Side-chain changes in a minibinder against a HEPN domain protein

The target was a HEPN domain-containing protein from Alphaproteobacteria, possibly one domain of a longer chain. Its site comprised a largely helical surface and an adjoining exposed strand. The 86-residue starting minibinder paired its own strand with that strand and laid its second and fourth helices against the surface.

Target sequence: MSDPTTPYGTAKGYVQSALLLMTNPDRFQAETDASFYLSFHMLIGFATELYLKSYLMHVGYQERELRASGVRHNLNSLLAMAEAKGLSDRGAAVLVDLLGEHHQSFEFRYMKEGARYPAMNLRRVFEALSSLNRVVDEAVGASASRGKQPGDGWDFPDDFRQKWR

Starting binder: DDDDDDELFFEVTKEKFQKDLPLMLKILEQAFEFMLKNAEDMSDKQREQMQEMIEQLEEMIEDMKKNGPDPKDLEEVMRMIAELPN

Predicted structure:
């Protein structure tokens, strides 16, 4: 019933959406970027949560344990639980430090007038996401089950990759 | 790497948010359409849910063209995305 590759795939999809959102050349028309940055942080917050839950299901946690109060959306708790079960990834720590407080409080979801949120250079955020994606992919065997190498990354239109450099 | 890019901030105000909301939603819709075209990993159920979300985004964009953007429109989209089955 519980398949760790399901939350992995959903997490990868959230990251794919976040990457396409921030790397689309038309974003250069944006005046303030506020709606882009808020959306980006919400998407990668859910992705990070789902990556950690994917790992935890793989090492034996039940879905009901992951829905428990104090765990469900608590990136710090999820990371600590995963580390206790052998997860070792600097990218996960970077993401949880960036996102955890505001993800747990749903502040990325609700617009609060005048709020300021921490951010990080987008390249470094995606490097952290790539690291976490690879570690979880290797653990749960998602790419291997399709005959692929772990950490294939995400798809981009050709123009988007050029801007990433 | 740049050594002085430790921590940055972004600010959200109604004015700043509203400026780019229609553009952001159009780009998000394009992102979901790209994913549907290229997603080998997506189940039939997930594909249907993504298609429904694209349709909802199109309706929101049409409403904004008539009535102007509202910060609650993004909150509605974010709530939709946050409530998709995992």
């Amino acid at each position: 019933m519980s398949d760790p590759t399901t939350p992995y795939g959903t997490a990868k999809g959230y990251v794919q959406s976040a990457l396409l959102l921030m790397t689309n050349p038309d974003r250069f028309q944006a005046e303030t970027d506020a709606s882009f940055y808020l959306s980006f942080h919400m998407l990668i917050g859910f992705a990070t949560e789902l990556y950690l839950k994917s790992y935890l299901m793989h090492v034996g946690y039940q879905e009901r344990e992951l829905r428990a109060s104090g765990v469900r959306h608590n990136l710090n708790s999820l990371l600590a639980m995963a580390e206790a079960k052998g997860l070792s990834d600097r990218g996960a720590a970077v993401l949880v430090d960036l996102l955890g407080e505001h993800h747990q409080s749903f502040e990325f979801r609700y617009m609060k007038e005048g709020a300021r949120y921490p951010a990080m250079n987008l390249r470094r955020v995606f490097e952290a996401l790539s690291s976490l994606n690879r570690v979880v992919d290797e653990a749960v065997g998602a790419s291997a089950s399709r005959g692929k190498q772990p950490g294939d990354g995400w798809d981009f239109p050709d123009d988007f990759r050029q801007k990433w450099r | 790497d740049d050594d002085d890019d430790d921590e940055l901030f972004f600010e959200v105000t109604k004015e700043k948010f509203q400026k780019d909301l229609p553009l952001m939603l159009k780009i998000l819709e394009q992102a979901f359409e790209f994913m549907l075209k290229n997603a080998e990993d997506m189940s039939d159920k997930q594909r249907e849910q993504m298609q429904e979300m694209i349709e909802q985004l199109e309706e929101m964009i049409e409403d904004m063209k008539k009535n102007g953007p509202d910060p609650k429109d993004l909150e509605e989209v974010m709530r939709m995305i946050a409530e998709l089955p995992n």

All structures and binding effects described here were predicted by computation, and none was measured experimentally. Each variant was made from, and compared with, the best design so far, called the incumbent.

1. M24F/I81L weakened predicted affinity, and the starting design remained the incumbent. In the binder's second helix, M24 had rested against target L21, S35, F36 and S39, whereas phenylalanine reached only L21 and S39. In the fourth helix, L81 kept the backbone hydrogen bond to target Y14 but lost isoleucine's packing against Y14 and M42. Both replacements were hydrophobic, so poorer shape seemed the likely cause.

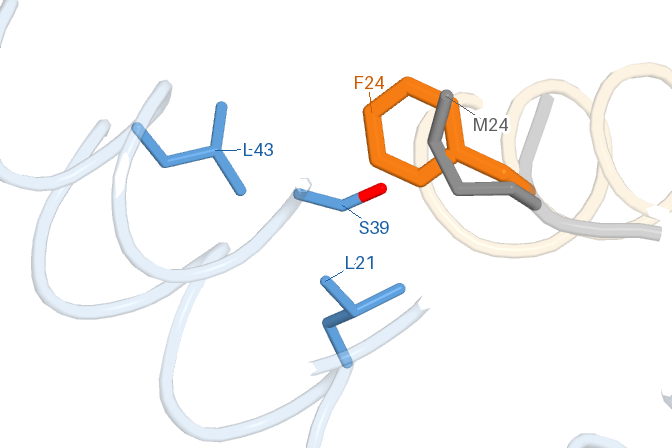
M24F near target L21, S39 and L43, with the old binder overlaid on the new pose, the old side chain gray, the new one orange and target residues blue. Only one of the repeated predictions is pictured each time, with dashes for its possible hydrogen bonds; the discussion ignores those that don't recur across predictions.

2. Under E7D/L23S, the modelled interface became much weaker, and the pair was discarded. E7, in the binder's first helix, had only grazed target A119, and aspartate made no lasting contact. Serine at second-helix position 23 gave up leucine's contacts with target Q29, A30 and F36, while binder D20 lost a hydrogen bond to target E31. The variant could not show which change was responsible.

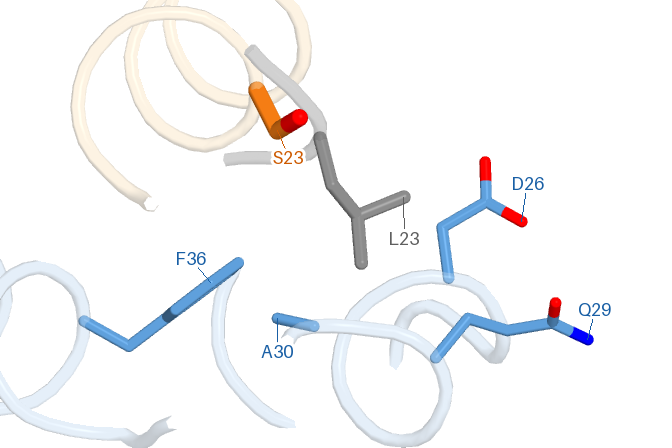
L23S beside target D26, Q29, A30 and F36.

3. For M78Y, the prediction was little effect on binding, so the incumbent stood. Methionine in the fourth helix had touched target S39 and M42. The larger tyrosine kept M42 and reached F46, F106 and R109, but left S39, and binder R79 came away from target R109. These gains and losses may have cancelled.

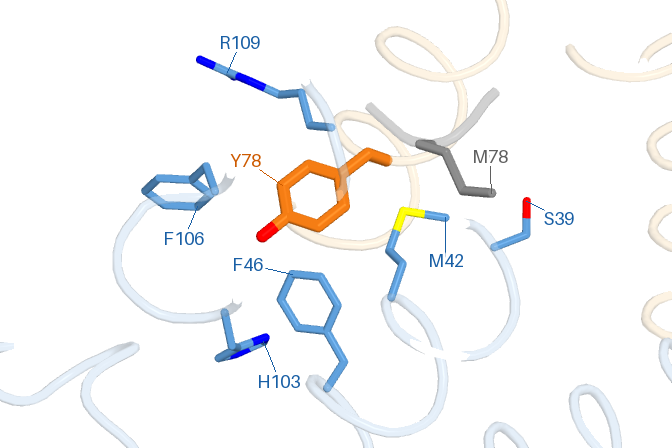
M78Y among target S39, M42, F46, H103, F106 and R109.

4. K14P/M24G was expected to leave the binder holding the target less tightly and was dropped. Proline, which has no backbone NH, lost the hydrogen bond from binder K14 to target E113 and most of the contact with M111. Glycine left the target patch of L21, S35 and F36 nearly uncovered. Either loss could have mattered, as could destabilization of the second helix, where both changes lay.

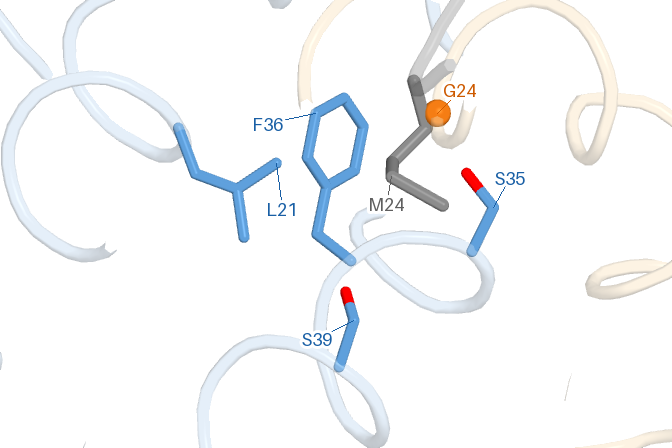
M24G opposite target L21, S35, F36 and S39.

5. The V12Y variant's affinity was estimated to be lower than the incumbent's, and valine was retained. This strand position kept its backbone hydrogen bonds to target G114 and A115 and its packing against M111 and Y117. However, tyrosine exchanged target L38 for K112 and E113, and binder F17 lost touch with target M111. The ring was probably too bulky for the hydrophobic space that valine filled.

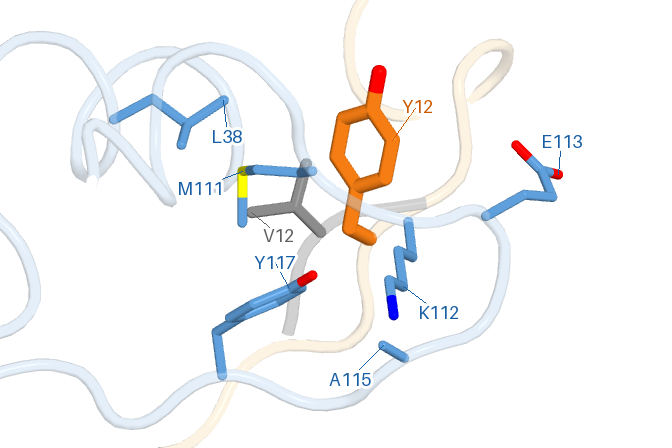
V12Y with target L38, M111, K112, E113, A115 and Y117.

6. I81V/P85A greatly improved predicted affinity and gave a new incumbent. In the fourth helix, V81 preserved isoleucine's contacts with target Y14 and M42 and added F46. P85 had made no stable contact, but alanine settled against target F46 and L50. Small nonpolar side chains, together with removal of a helix-distorting proline, plausibly let the helix seat better, although the two contributions were not separated.

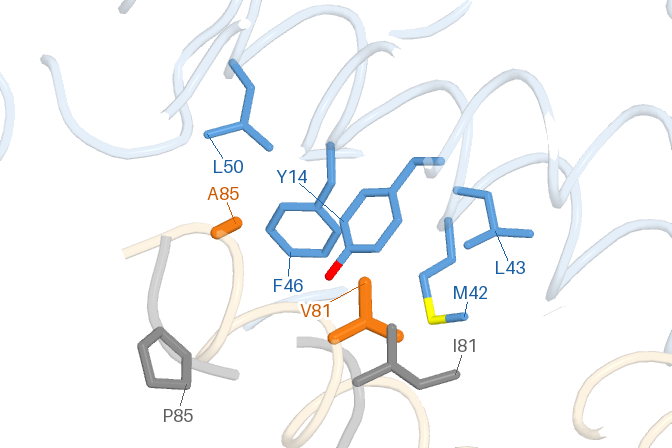
I81V and P85A against target Y14, M42, L43, F46 and L50.

7. With L8E/F32G, the computed interface weakened sharply, and neither change was kept. Binder loop position 8 still formed its backbone hydrogen bond to target A119. In the second helix, glycine abolished the packing of F32 against target S17 and L43, and nearby binder A31, F34 and M35 also lost contacts. Removal of the ring was the more evident explanation, though a cost from glutamate could not be excluded.

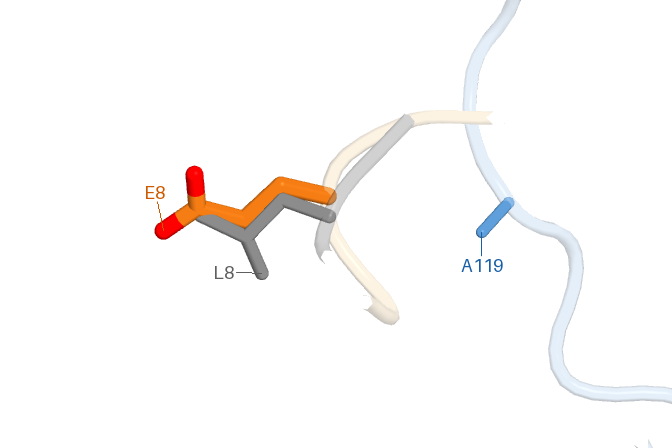
L8E next to target A119.

8. D6W was predicted to reduce binding and was rejected. Aspartate in the first helix had no persistent partner, whereas tryptophan lay against target L98 and M120. Elsewhere, binder M35, M78 and V81 lost contact with target Y14, F106 and F46, respectively. The new peripheral contact may have come at the expense of central packing.

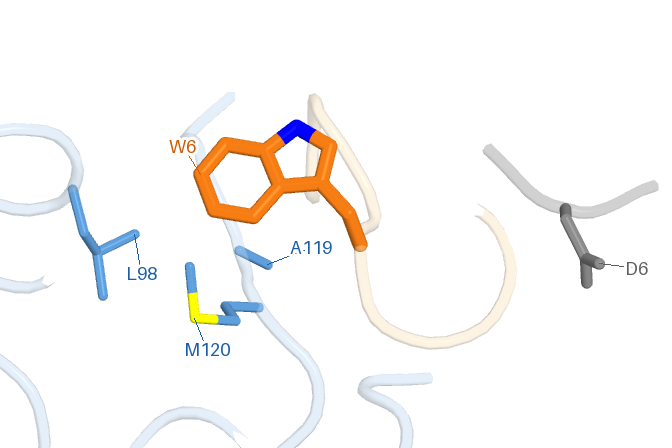
D6W near target L98, A119 and M120, with the old binder overlaid on the new pose.

9. According to the predictions, D20P/M24H left the binder attached far less tightly, so the incumbent was unchanged. Binder D20 had hydrogen-bonded to target E31, T32 and S35, and proline lost all these bonds while probably straining the second helix. H24 formed hydrogen bonds to target S35 and S39 but surrendered methionine's contact with L21. Whatever those new bonds contributed, it did not rescue the pair.

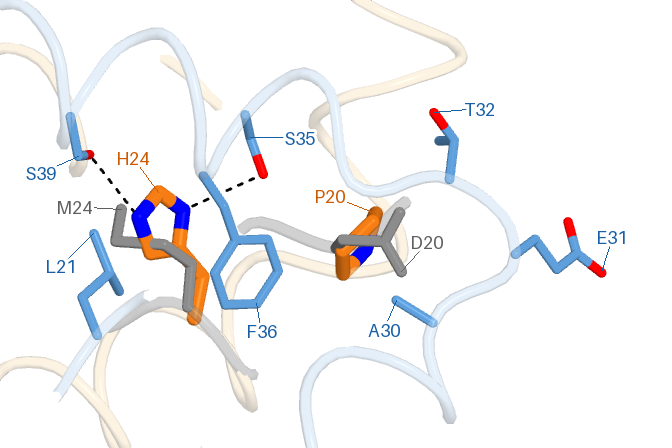
M24H and D20P with target L21, A30, E31, T32, S35, F36 and S39.

10. Affinity for K16I/D20L was estimated to be far below the incumbent's, and the variant was set aside. Binder K16 had contacted target T32 and made a backbone hydrogen bond to it, but isoleucine merely brushed A34. Leucine could not reproduce the hydrogen bonds of D20. The pose shifted, and binder F17 left target S35 and L38. This polar edge of the site appeared ill suited to the hydrophobic pair.

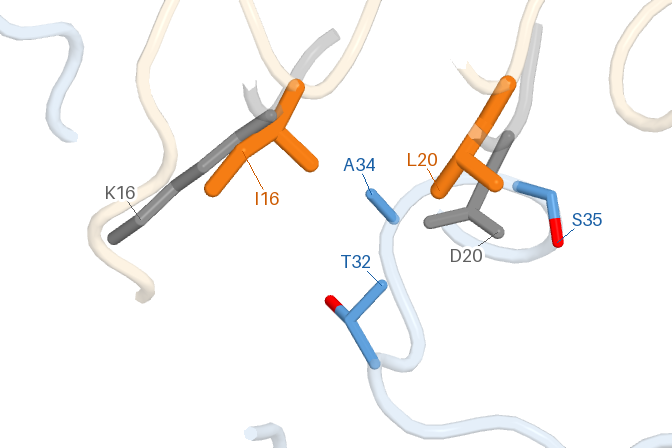
D20L and K16I near target T32, A34 and S35, with the old binder overlaid on the new pose.

11. D6A/E11S lowered predicted affinity and was not carried forward. Binder position 6 lacked a steady partner before and after. On the strand, E11 had lain along target G114 and R116, whereas the shorter serine scarcely reached A115 and R116. Losing a long acidic side chain beside an arginine could account for the result, although the alanine was not tested alone.

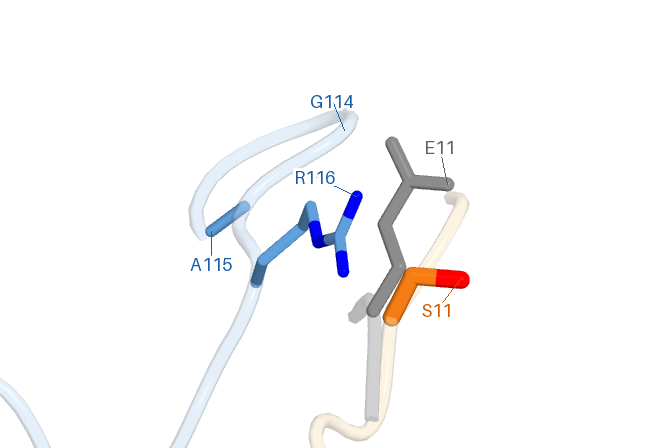
E11S beside target G114, A115 and R116.

12. Under M78Y, now combined with V81 and A85, the modelled interface became stronger, and this variant became the incumbent. Tyrosine kept methionine's contacts with target M42 and F106 and added F46 and R109, surfaces that suit an aromatic ring. Unlike in variant 3, no contact was given up in exchange. The value of this change evidently depended on its neighbors in the fourth helix.

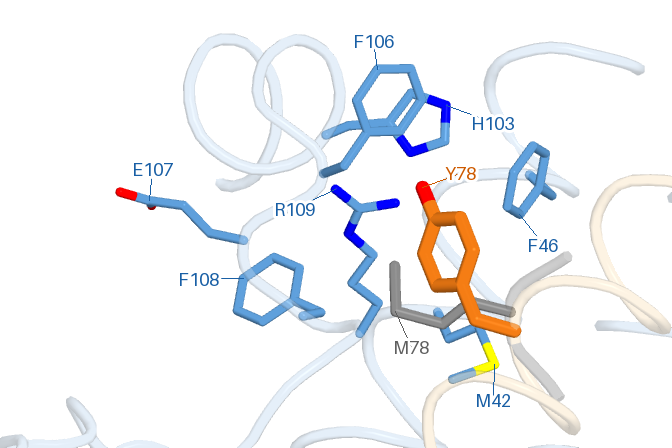
M78Y among target M42, F46, H103, F106, F108 and R109.

13. The prediction for M35R/E40D was reduced binding, and both changes were abandoned. In the second helix, arginine kept methionine's contact with target G13 and hydrogen-bonded to the backbone of G9, but lost Y14. In the binder's following loop, D40 retained the salt bridge to target K148 and made another to R146, where E40 had only packed. The added polar bonds apparently did not repay the lost packing.

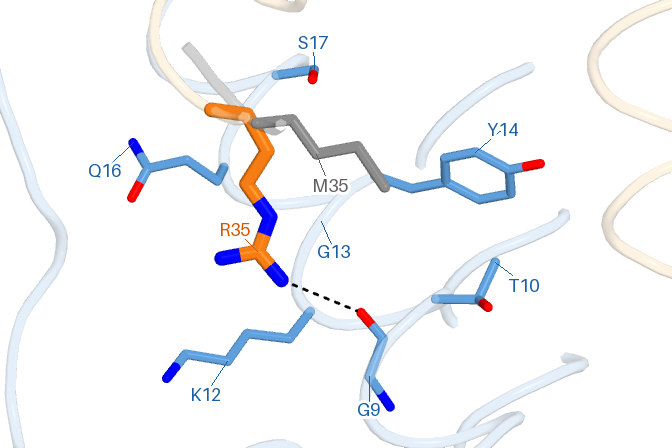
M35R facing target G9, T10, G13, Y14, Q16 and S17.

14. L23N was expected to leave the binder holding about as tightly as before, and the incumbent kept leucine. Asparagine lost contact with target Q29 and A30, stayed against F36 and hydrogen-bonded to the backbone of D26. Binder position 23 thus seemed to tolerate a polar side chain.

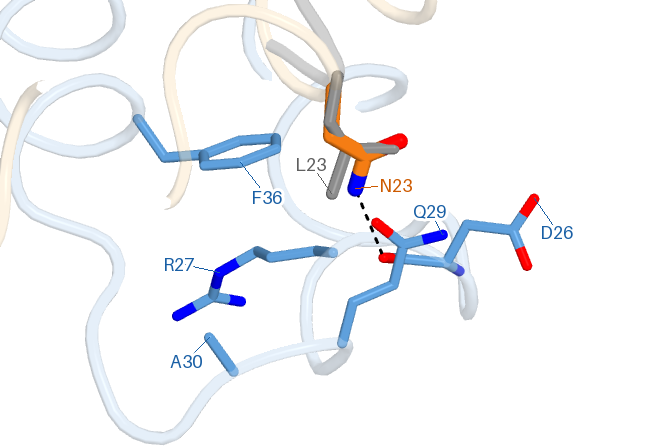
L23N with target D26, R27, Q29, A30 and F36.

15. The L74Y/N86D variant's estimated affinity exceeded the incumbent's, and it took that design's place. In the fourth helix, Y74 kept leucine's packing against target L38, M42 and R109, added S39, and hydrogen-bonded to the backbones of L38 and F108. At the binder's C terminus, D86 replaced a hydrogen bond to target R72 with salt bridges to R67 and R72. Both changes looked chemically complementary, but neither could be credited alone.

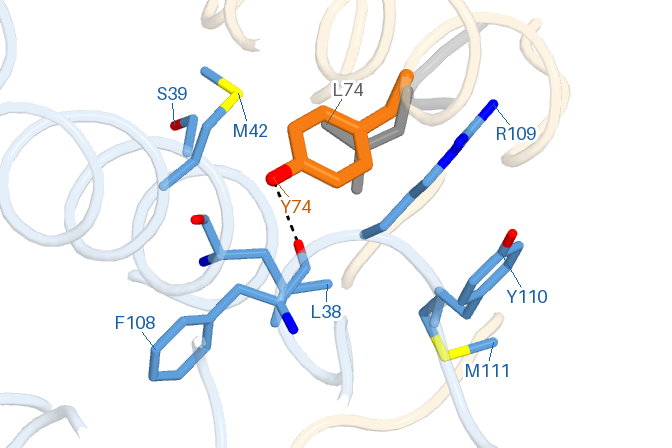
L74Y among target L38, S39, M42, F108, R109, Y110 and M111.

16. L23A left predicted affinity essentially as it was and was not adopted. Alanine lost leucine's packing against target Q29 and A30 and only skimmed F36, while binder D20 gained hydrogen bonds to target A34 and S35. A large side chain appeared dispensable here, so the loss of leucine's contacts was not a sufficient explanation for variant 2.

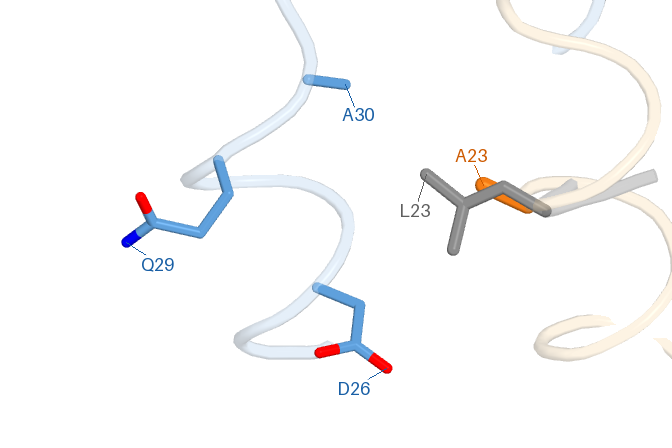
L23A near target D26, Q29 and A30.

17. Under V77P/R79S, the modelled interface became considerably weaker, and the incumbent was retained. Binder V77 and R79 had made only marginal contact with target M42 and R109, respectively. Proline touched target F106 and serine grazed R72, but the pose shifted, pulling binder F32 off target S17 and L43. A proline within the fourth helix may have distorted it and displaced distant contacts.

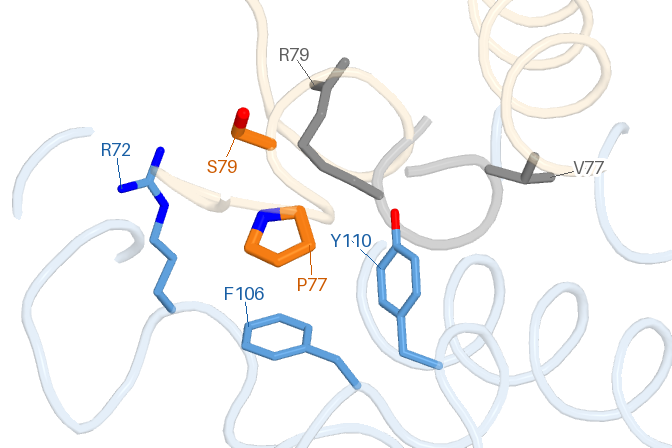
V77P and R79S with target R72, F106 and Y110, with the old binder overlaid on the new pose.

18. K45D/Q49K was predicted to make little difference to binding and was not kept. Both positions lay in the binder's third helix and had no sustained target contact before or after, which probably explained why their charges could be altered.

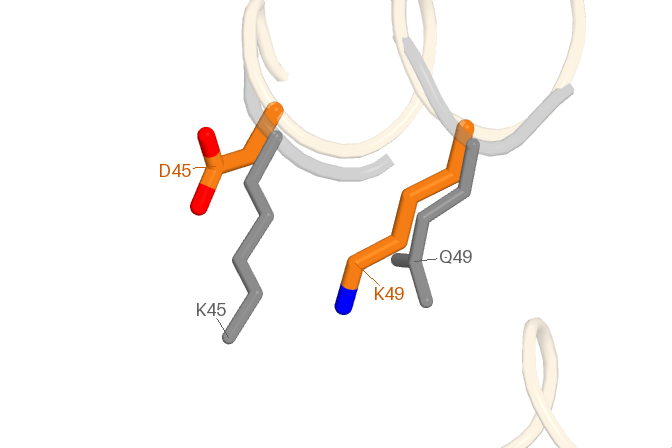
K45D and Q49K, with no target residue close enough to be drawn.

The best design was variant 15, which carried L74Y/M78Y/I81V/P85A/N86D, all in the fourth helix or just beyond it. Its interface was modelled with confidence, and its predicted binding was far better than that of the starting design.

Final binder: DDDDDDELFFEVTKEKFQKDLPLMLKILEQAFEFMLKNAEDMSDKQREQMQEMIEQLEEMIEDMKKNGPDPKDYEEVYRMVAELAD

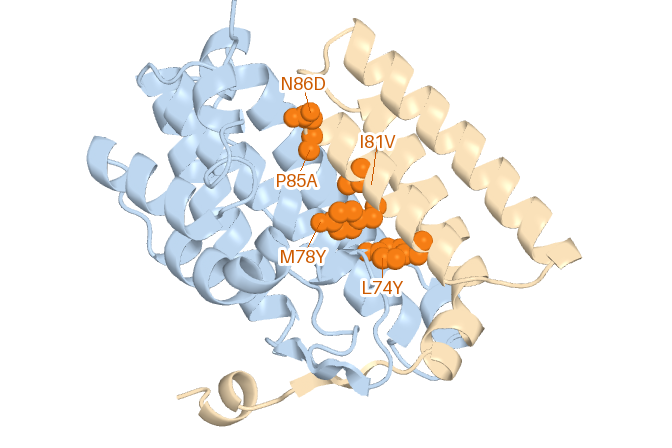
The whole final complex, with the target pale blue, the binder pale orange and side chains that differ from the start as orange spheres.

For this target, the predictions favored a fourth helix with tyrosines at binder positions 74 and 78, covering target L38, M42, F106 and R109, followed by small nonpolar residues at 81 and 85 against target Y14, F46 and L50. An acidic residue at 86 complemented target R67 and R72. Several of these preferences emerged only in combination.

Elsewhere, the predictions favored keeping the binder's strand paired with target G114 to Y117, with a compact valine at 12 and probably glutamate at 11. In the second helix, paired changes pointed to retaining the hydrogen-bonding D20 and the hydrophobic M24, F32 and M35. Positions 23, 45 and 49 tolerated substitution, although the pairing of serine at 23 with E7D fared poorly. The predictions argued against bulky aromatics at 6 and 12, and against variants that put proline or glycine into the contacting helices or made the polar pair at 16 and 20 hydrophobic.